Reading a nanobody interface, one substitution at a time

The target is a PARP-type domain-containing protein from Aspergillus; the sequence shown may be only one domain of it.

Target sequence: MPSYRLEQASTGRAGCQNKECKDEKVKIAKGELRLGTWVDTERIQAFFWRHWGCVTPRIIASLNENLGDDDEKDYEQLDGFEDLTPENQEKVKKALEQGHVDDKEWKGDIEMNRPGKNGFRKRGSKKKTAAAEVCLTITTM

The binder is a nanobody, a single antibody domain that grips mainly with three loops, CDR1 to CDR3. Residues are numbered sequentially along each chain.

Starting design: EVQLVESGGGLVQTGDSLRLSCAASGSIDIYPIMAWFRQAPGKQRELVARVTRKGRAKYADFAKVRFTISRDTAKQTVYLQMSSLRPEDTAVYYCAVRLKMRPYWGQGTQVTVSS

The two are predicted to dock like this:
């Protein structure tokens, strides 16, 4: 199982490992809640970060599994949890209880932000759905 | 810090049973997960089974019929009961615990199953 860490970003220099963020070279802003995954290879021993809104339901399930999947969760076992603001602590607790990050924070398709899902975009609904909505605005007004 | 002492490995024949033990330092309550992994020569380390503080277990597919993981809260110890052993089960078996989202590993105990 992966090792995880929670932080409010100490600088704005780290990128997000979500595919879309990585392709656009989006950085995680200083102070923003982020989740780190520990990478340990022969060449690399470092945390790789994601915006909180880029944390998929599959990753939330993995965090819960690390806590033992028990009804009463020991949130202090989450590395970095104790250093989060009370507001961010509540965001994390809610996500672990419901199995996904809050829809307001989620950066993907809403249908993908539910337990059992992994990824950001519904298969077959990618760029066409976004383009159609933009075209709708043009054609109706 | 975290110390793990494994025991119970050895040479056995096909069909035999073995019980592996791993004593962890500190209180049993501090480890949300205790687990057994194995690594055969030339293969990657793989999960065998893991167990939570409340005794909820998960198994790899190859283990779920023949192996049982358990914890003894009084002894800070996790066990792996292995039954109907096969030559394919030959590996170094590693005890692992999770603490603060980080894994800690024992030194491993050799299990060799002869034909």
């Amino acid at each position: 199982m992966p090792s995880y860490r929670l932080e409010q970003a100490s600088t704005g220099r780290a990128g997000c490992q979500n595919k879309e963020c990585k392709d656009e070279k989006v950085k995680i802003a200083k102070g923003e809640l982020r989740l780190g995954t520990w990478v340990d290879t022969e060449r690399i021993q470092a945390f790789f970060w994601r915006h909180w809104g880029c944390v998929t339901p599959r990753i939330i399930a993995s965090l819960n599994e690390n806590l033992g999947d028990d009804d009463e969760k020991d949130y202090e076992q989450l590395d970095g949890f104790e250093d989060l603001t009370p507001e961010n602590q509540e965001k994390v607790k809610k996500a672990l209880e419901q199995g996904h990050v809050d829809d307001k924070e989620w950066k993907g398709d809403i249908e993908m932000n539910r337990p059992g899902k992994n990824g950001f975009r519904k298969r077959g609904s990618k760029k066409k759905t976004a383009a159609a909505e933009v075209c709708l605005t043009i054609t109706t007004m | 810090e975290v110390q793990l002492v494994e025991s119970g490995g050895g040479l056995v024949q096909t069909g035999d049973s073995l019980r592996l033990s791993c004593a962890a330092s500190g209180s049993i309550d501090i480890y949300p997960i205790m687990a057994w992994f194995r690594q055969a020569p030339g293969k990657q380390r793989e999960l065998v089974a893991r167990v939570t503080r409340k005794g909820r277990a998960k198994y790899a597919d190859f283990a779920k019929v023949r192996f049982t993981i358990s914890r003894d809260t009084a002894k800070q110890t996790v066990y792996l009961q292995m039954s109907s052993l096969r030559p394919e089960d030959t590996a170094v078996y590693y005890c692992a615990v999770r603490l603060k989202m980080r894994p800690y590993w024992g030194q491993g105990t050799q299990v060799t199953v002869s034909s």

All structures and binding outcomes here are computed, not measured in a laboratory.

In the starting model, CDR1 lays P32 on target L67 and Q77, and I33 on target M1, N66 and G68. CDR2 is rich in positive charge: R50 and K58 form salt bridges with target E65, and R53 with target D74. In CDR3, K100 forms a salt bridge with target E82, while M101 nestles among target Y4, N66, Q77, L78 and D79. This design is the first reference; a variant replaces it only if it is predicted to bind better.

1. Problem: P32, in CDR1, rests on target L67 and Q77. What happens with P32S, which puts a small polar side chain there? Solution: Predicted affinity decreases, and the reference stays. The model does not place S32 reliably, so its contacts are unknown. Serine probably offers L67 too little nonpolar surface.

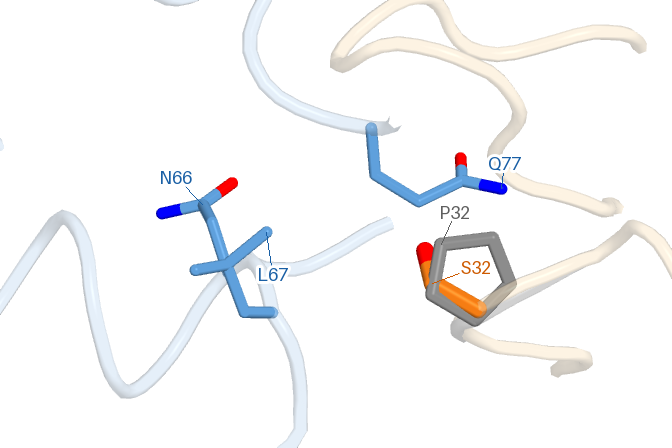
P32S beside target N66, L67 and Q77, with the old side chain gray, the new one orange and the target's residues blue. The close-ups each come from a single predicted structure, whose polar contacts are dashed; only those that persist from model to model count as bonds in the text.

2. Problem: K54 in CDR2 lies against target D70. In CDR3, L99 lightly touches target Q77 and P103 lightly touches target S3. How does the variant K54D, L99F, P103R fare? Solution: It scores far below the reference in the prediction, so nothing is carried forward. None of the new side chains has a dependable position. D54 would bring negative charge towards D70, which may contribute, but the three substitutions cannot be separated.

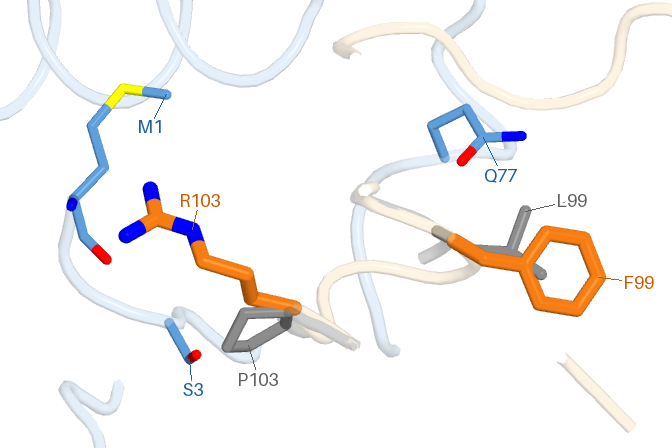
P103R and L99F, laid onto the earlier design's pose, near target M1, S3 and Q77.

3. Problem: K100 in CDR3 bonds to target Q77 through its backbone and to E82 through its charge. I30 in CDR1 and R102 in CDR3 only graze target Q77 and S3. Can the interface take I30L, K100G and R102L together? Solution: The combination is predicted to be very harmful, and the reference is unchanged. The new contacts cannot be read with confidence. Losing the positive charge opposite E82 is a likely factor, though not an isolated one.

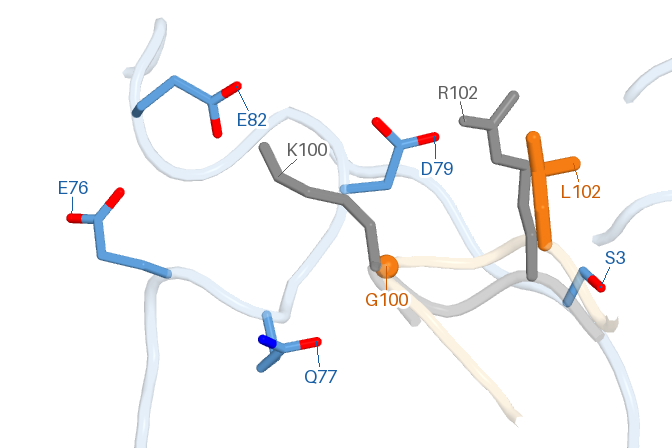
K100G and R102L, laid onto the earlier design's pose, near target S3, E76, Q77, D79 and E82.

4. Problem: Now P32 and I33, the CDR1 pair lying on target L67, Q77, M1, N66 and G68, change along with L99, which brushes Q77. The substitutions are P32A, I33P and L99N. Is the binding surface preserved? Solution: Predicted affinity decreases sharply; the reference holds. The variant's contacts are uncertain. All three side chains become smaller or more polar, so lost nonpolar contact is a reasonable guess, without showing which change matters most.

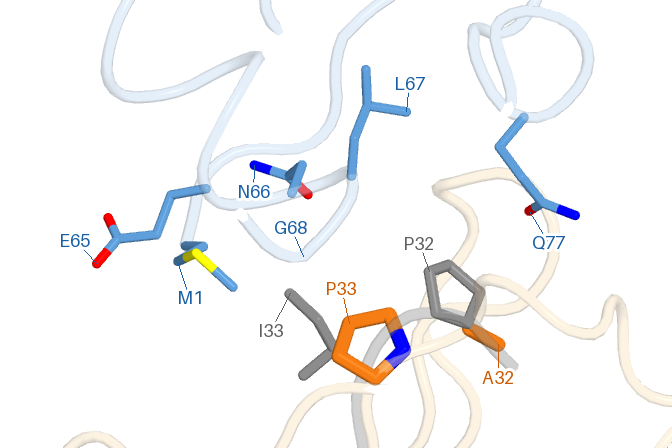
I33P and P32A, laid onto the earlier design's pose, near target M1, E65, N66, L67, G68 and Q77.

5. Problem: Three positively charged residues are replaced: R53N and R56Y in CDR2, and K100S in CDR3. R53 pairs with target D74, R56 hydrogen-bonds to the backbone of D69, and K100 pairs with E82. How much does that charge matter? Solution: The variant scores far below the reference in the prediction and is dropped. Where the new side chains settle is unclear. Removing positive charge from an acidic surface probably hurts, but the share of each position is unknown.

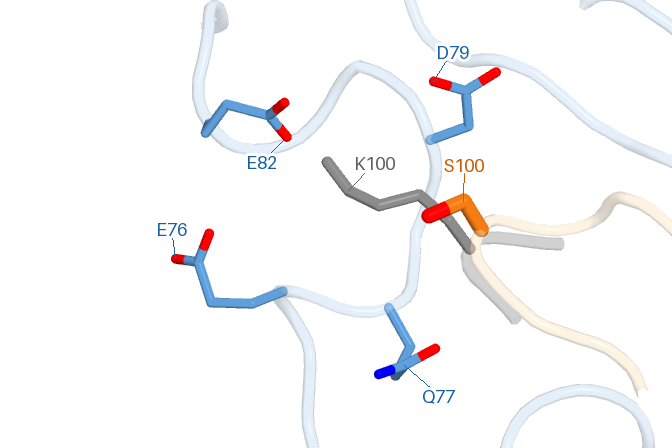
K100S, laid onto the earlier design's pose, near target E76, Q77, D79 and E82.

6. Problem: M101, in CDR3, packs on target Y4, N66, Q77, L78 and D79, while its backbone bonds to S3 and Q77. Would M101V, shorter but still nonpolar, serve as well? Solution: It is predicted to be harmful, and methionine stays. No reliable placement of V101 is available. The likely reason is size: valine reaches fewer neighbors.

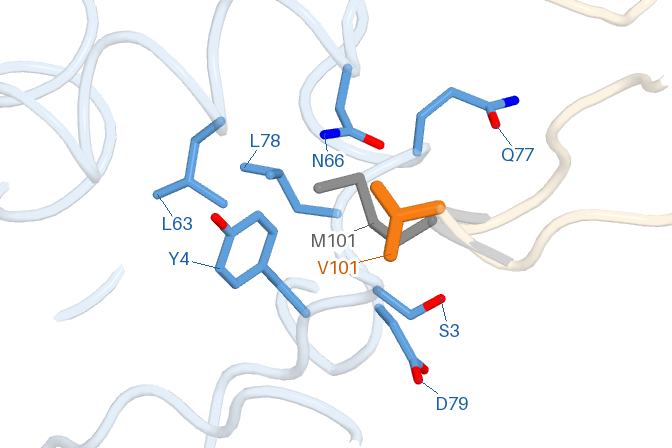
M101V, laid onto the earlier design's pose, near target S3, Y4, L63, N66, Q77, L78 and D79.

7. Problem: The next variant joins I30H and I33P in CDR1 to T52S in CDR2. I30 barely meets target Q77, I33 covers M1, N66 and G68, and T52 packs on G68 and hydrogen-bonds to D70. What is the net effect? Solution: Predicted affinity falls a long way, and the reference remains. The new contacts are not resolved. The trial cannot say which substitution is responsible, although the smaller P33 may cover less of the surface I33 used.

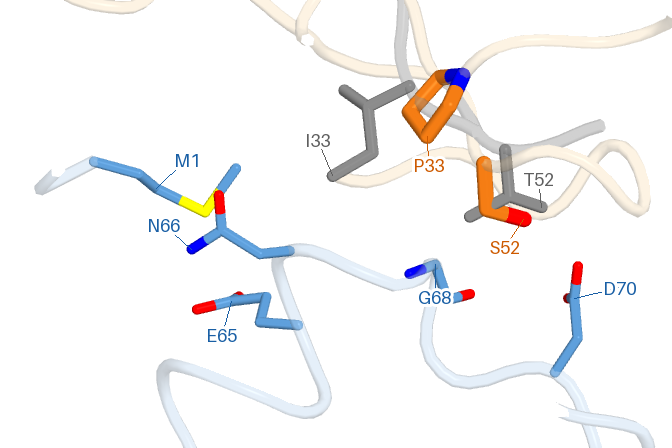
I33P and T52S, laid onto the earlier design's pose, near target M1, E65, N66, G68 and D70.

8. Problem: T52S is now made alone. Threonine touches target G68 and hydrogen-bonds to D70; serine keeps the hydroxyl but drops a methyl group. Does that matter? Solution: The variant scores above the reference in the prediction and becomes the new reference. S52 keeps both contacts. Elsewhere, M101 and R102 now pack on target P2 and M101 gains a backbone bond with S3, while R98 loses its contacts with M1 and P2. This mixture does not clearly explain the gain.

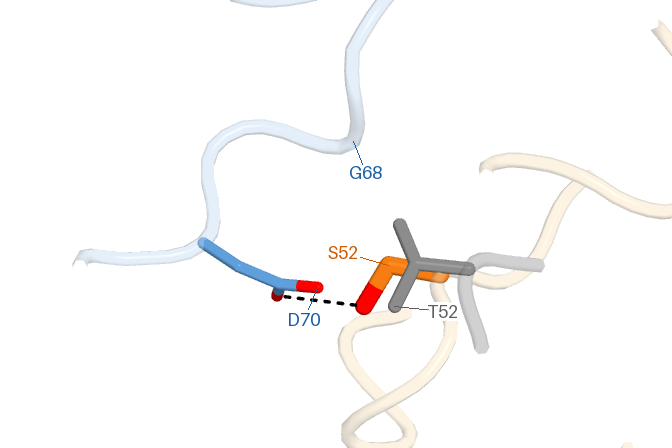
T52S beside target G68 and D70.

9. Problem: R56, in CDR2, hydrogen-bonds to the backbone of target D69. What follows from R56L, which gives up both charge and hydrogen bond? Solution: It is predicted to be helpful, and L56 is carried forward. Leucine packs on D69 instead. Yet K58 loses its salt bridge with E65, and M101 loses a backbone bond with Q77, so the contacts alone do not account for the improvement.

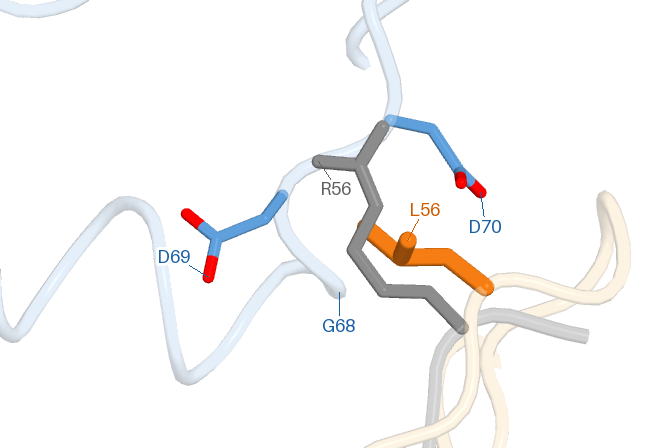
R56L beside target G68, D69 and D70.

10. Problem: In the current reference, R50 in CDR2 hydrogen-bonds to the backbone of target E65. In CDR3, R98 hydrogen-bonds to S3 and N66, and K100 still pairs with E82. What do R50H, R98L and K100G do together? Solution: Predicted affinity decreases greatly, and the reference stands. The model gives no trustworthy view of the replacements. Positive charge is reduced beside an acidic surface, a plausible cause that the trial cannot assign to one residue.

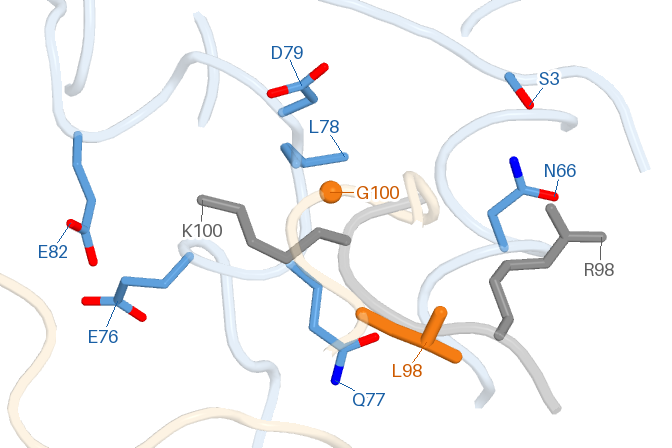
K100G and R98L near target S3, N66, E76, Q77, L78, D79 and E82.

11. Problem: M101 now packs on target P2, N66, L67 and L78, with backbone bonds to S3. How does M101A, which cuts the side chain to a single methyl, compare? Solution: This variant is predicted to be strongly harmful, and M101 is kept. A101's contacts remain uncertain. As with valine, the shorter side chain probably leaves nonpolar space unfilled.

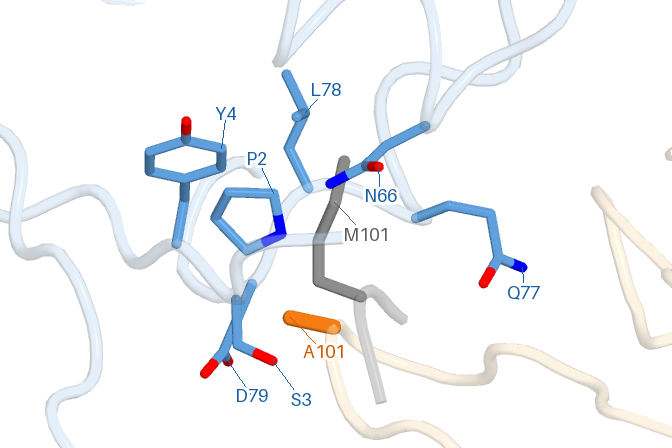
M101A near target P2, S3, Y4, N66, Q77, L78 and D79.

12. Problem: I33 in CDR1 packs on target N66 and G68. I33L keeps the size and nonpolar character but changes the shape. Is the difference felt? Solution: It is predicted to be harmless, scoring about level with the reference, which is retained. L33 makes only light contact with E65, N66, G68 and M141. Similar size and polarity may explain the small effect.

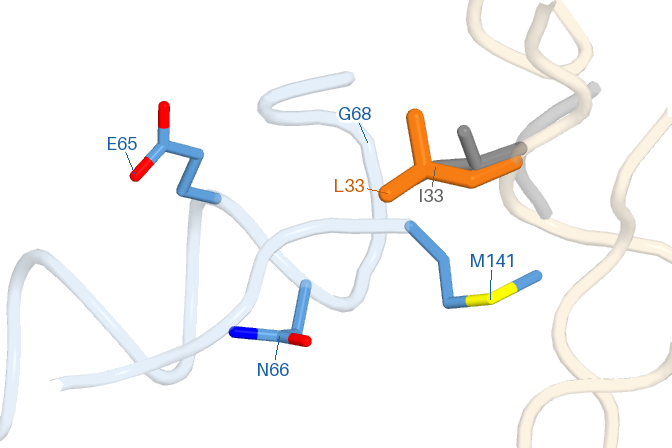
I33L near target E65, N66, G68 and M141.

13. Problem: K100 pairs with target E82, and its backbone bonds to Q77. K100L keeps a sizeable side chain but removes the charge. Which property counts? Solution: Predicted affinity drops heavily, and lysine stays. L100 is not confidently placed, but the lost charge opposite E82 is the likeliest reason.

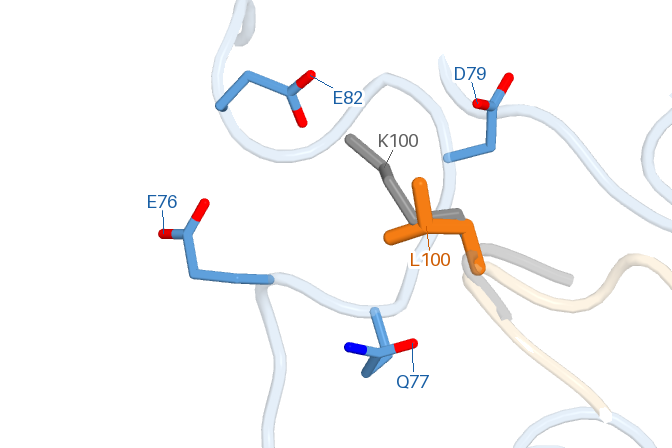
K100L, laid onto the earlier design's pose, near target E76, Q77, D79 and E82.

14. Problem: P103, late in CDR3, just touches target M1. Would P103I, with a larger nonpolar side chain, improve on it? Solution: The variant scores far below the reference in the prediction and is set aside. I103 does pack on M1, and K100 gains contacts with E76 and Q77. However, R98 loses its hydrogen bond to S3, and M101 loses its packing on P2 and a backbone bond with S3. Those losses may outweigh the local gain.

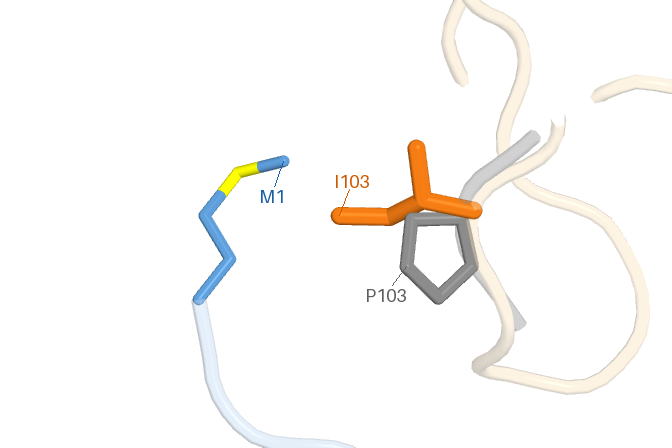
P103I beside target M1.

15. Problem: I33L returns, joined by G55D in CDR2 and R98V in CDR3. I33 packs on target N66 and G68, G55 has no steady target contact, and R98 hydrogen-bonds to S3 and N66. What does the trio do? Solution: Predicted affinity increases, and all three substitutions enter the reference. L33 packs on N66 and G68, D55 still has no steady contact, and V98 packs on M1 and N66. F37 also reaches M1, though M101 loses contacts with P2 and S3. Since I33L alone was neutral, the gain may involve R98V's nonpolar packing, but G55D and combined effects cannot be excluded.

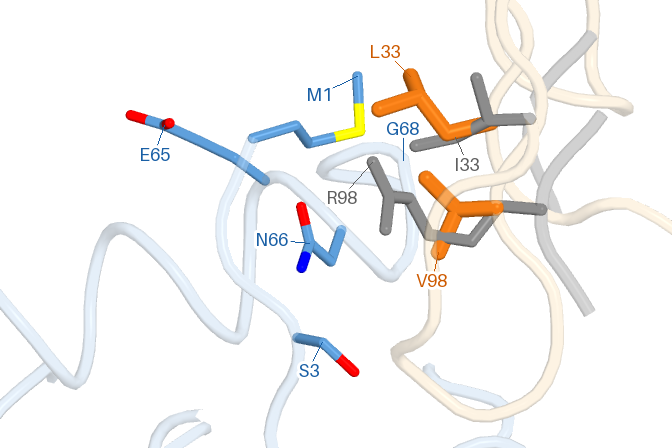
I33L and R98V near target M1, S3, E65, N66 and G68.

The last reference is the best design overall, predicted to bind far better than the start. It carries I33L, T52S, G55D, R56L and R98V, and its modelled interface is moderately confident.

Final design: EVQLVESGGGLVQTGDSLRLSCAASGSIDIYPLMAWFRQAPGKQRELVARVSRKDLAKYADFAKVRFTISRDTAKQTVYLQMSSLRPEDTAVYYCAVVLKMRPYWGQGTQVTVSS

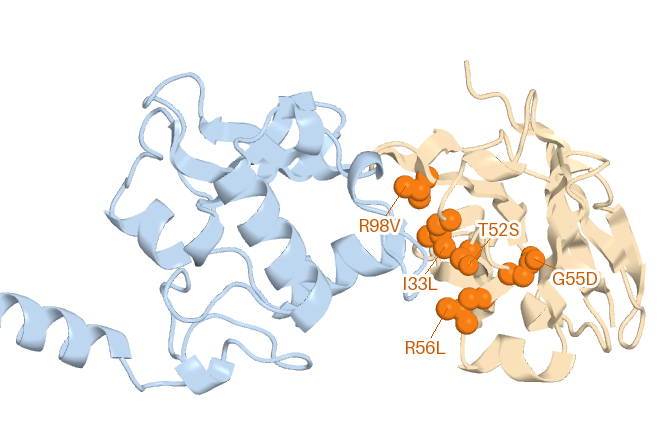
The whole final complex, with the target pale blue, the binder pale orange and the side chains that differ from the start as orange spheres.

What this target wants from a binder

The predictions favor positive charge where the target is acidic. K100 is the clearest case: leucine alone is very costly, and every variant with glycine or serine there also falls far behind. In the final model R53 faces D74, while R50 and K58 face D69; keeping them is sensible, but R53 and R50 were changed only in combinations and K58 never. Not every arginine is needed: leucine is favored at 56.

The predictions also favor a long nonpolar side chain at 101, where valine is worse and alanine much worse. Proline suits 32, since serine there is harmful, and 103, where isoleucine is very harmful. Position 33 accepts isoleucine or leucine; proline there appeared only in poor combinations. Serine is preferred to threonine at 52. Valine at 98 and aspartate at 55 belong to a successful trio, so their separate value is open.

Above all, avoid removing the charge at 100 or shortening the side chain at 101, and do not assume that a new local contact, like that of I103, means better predicted binding.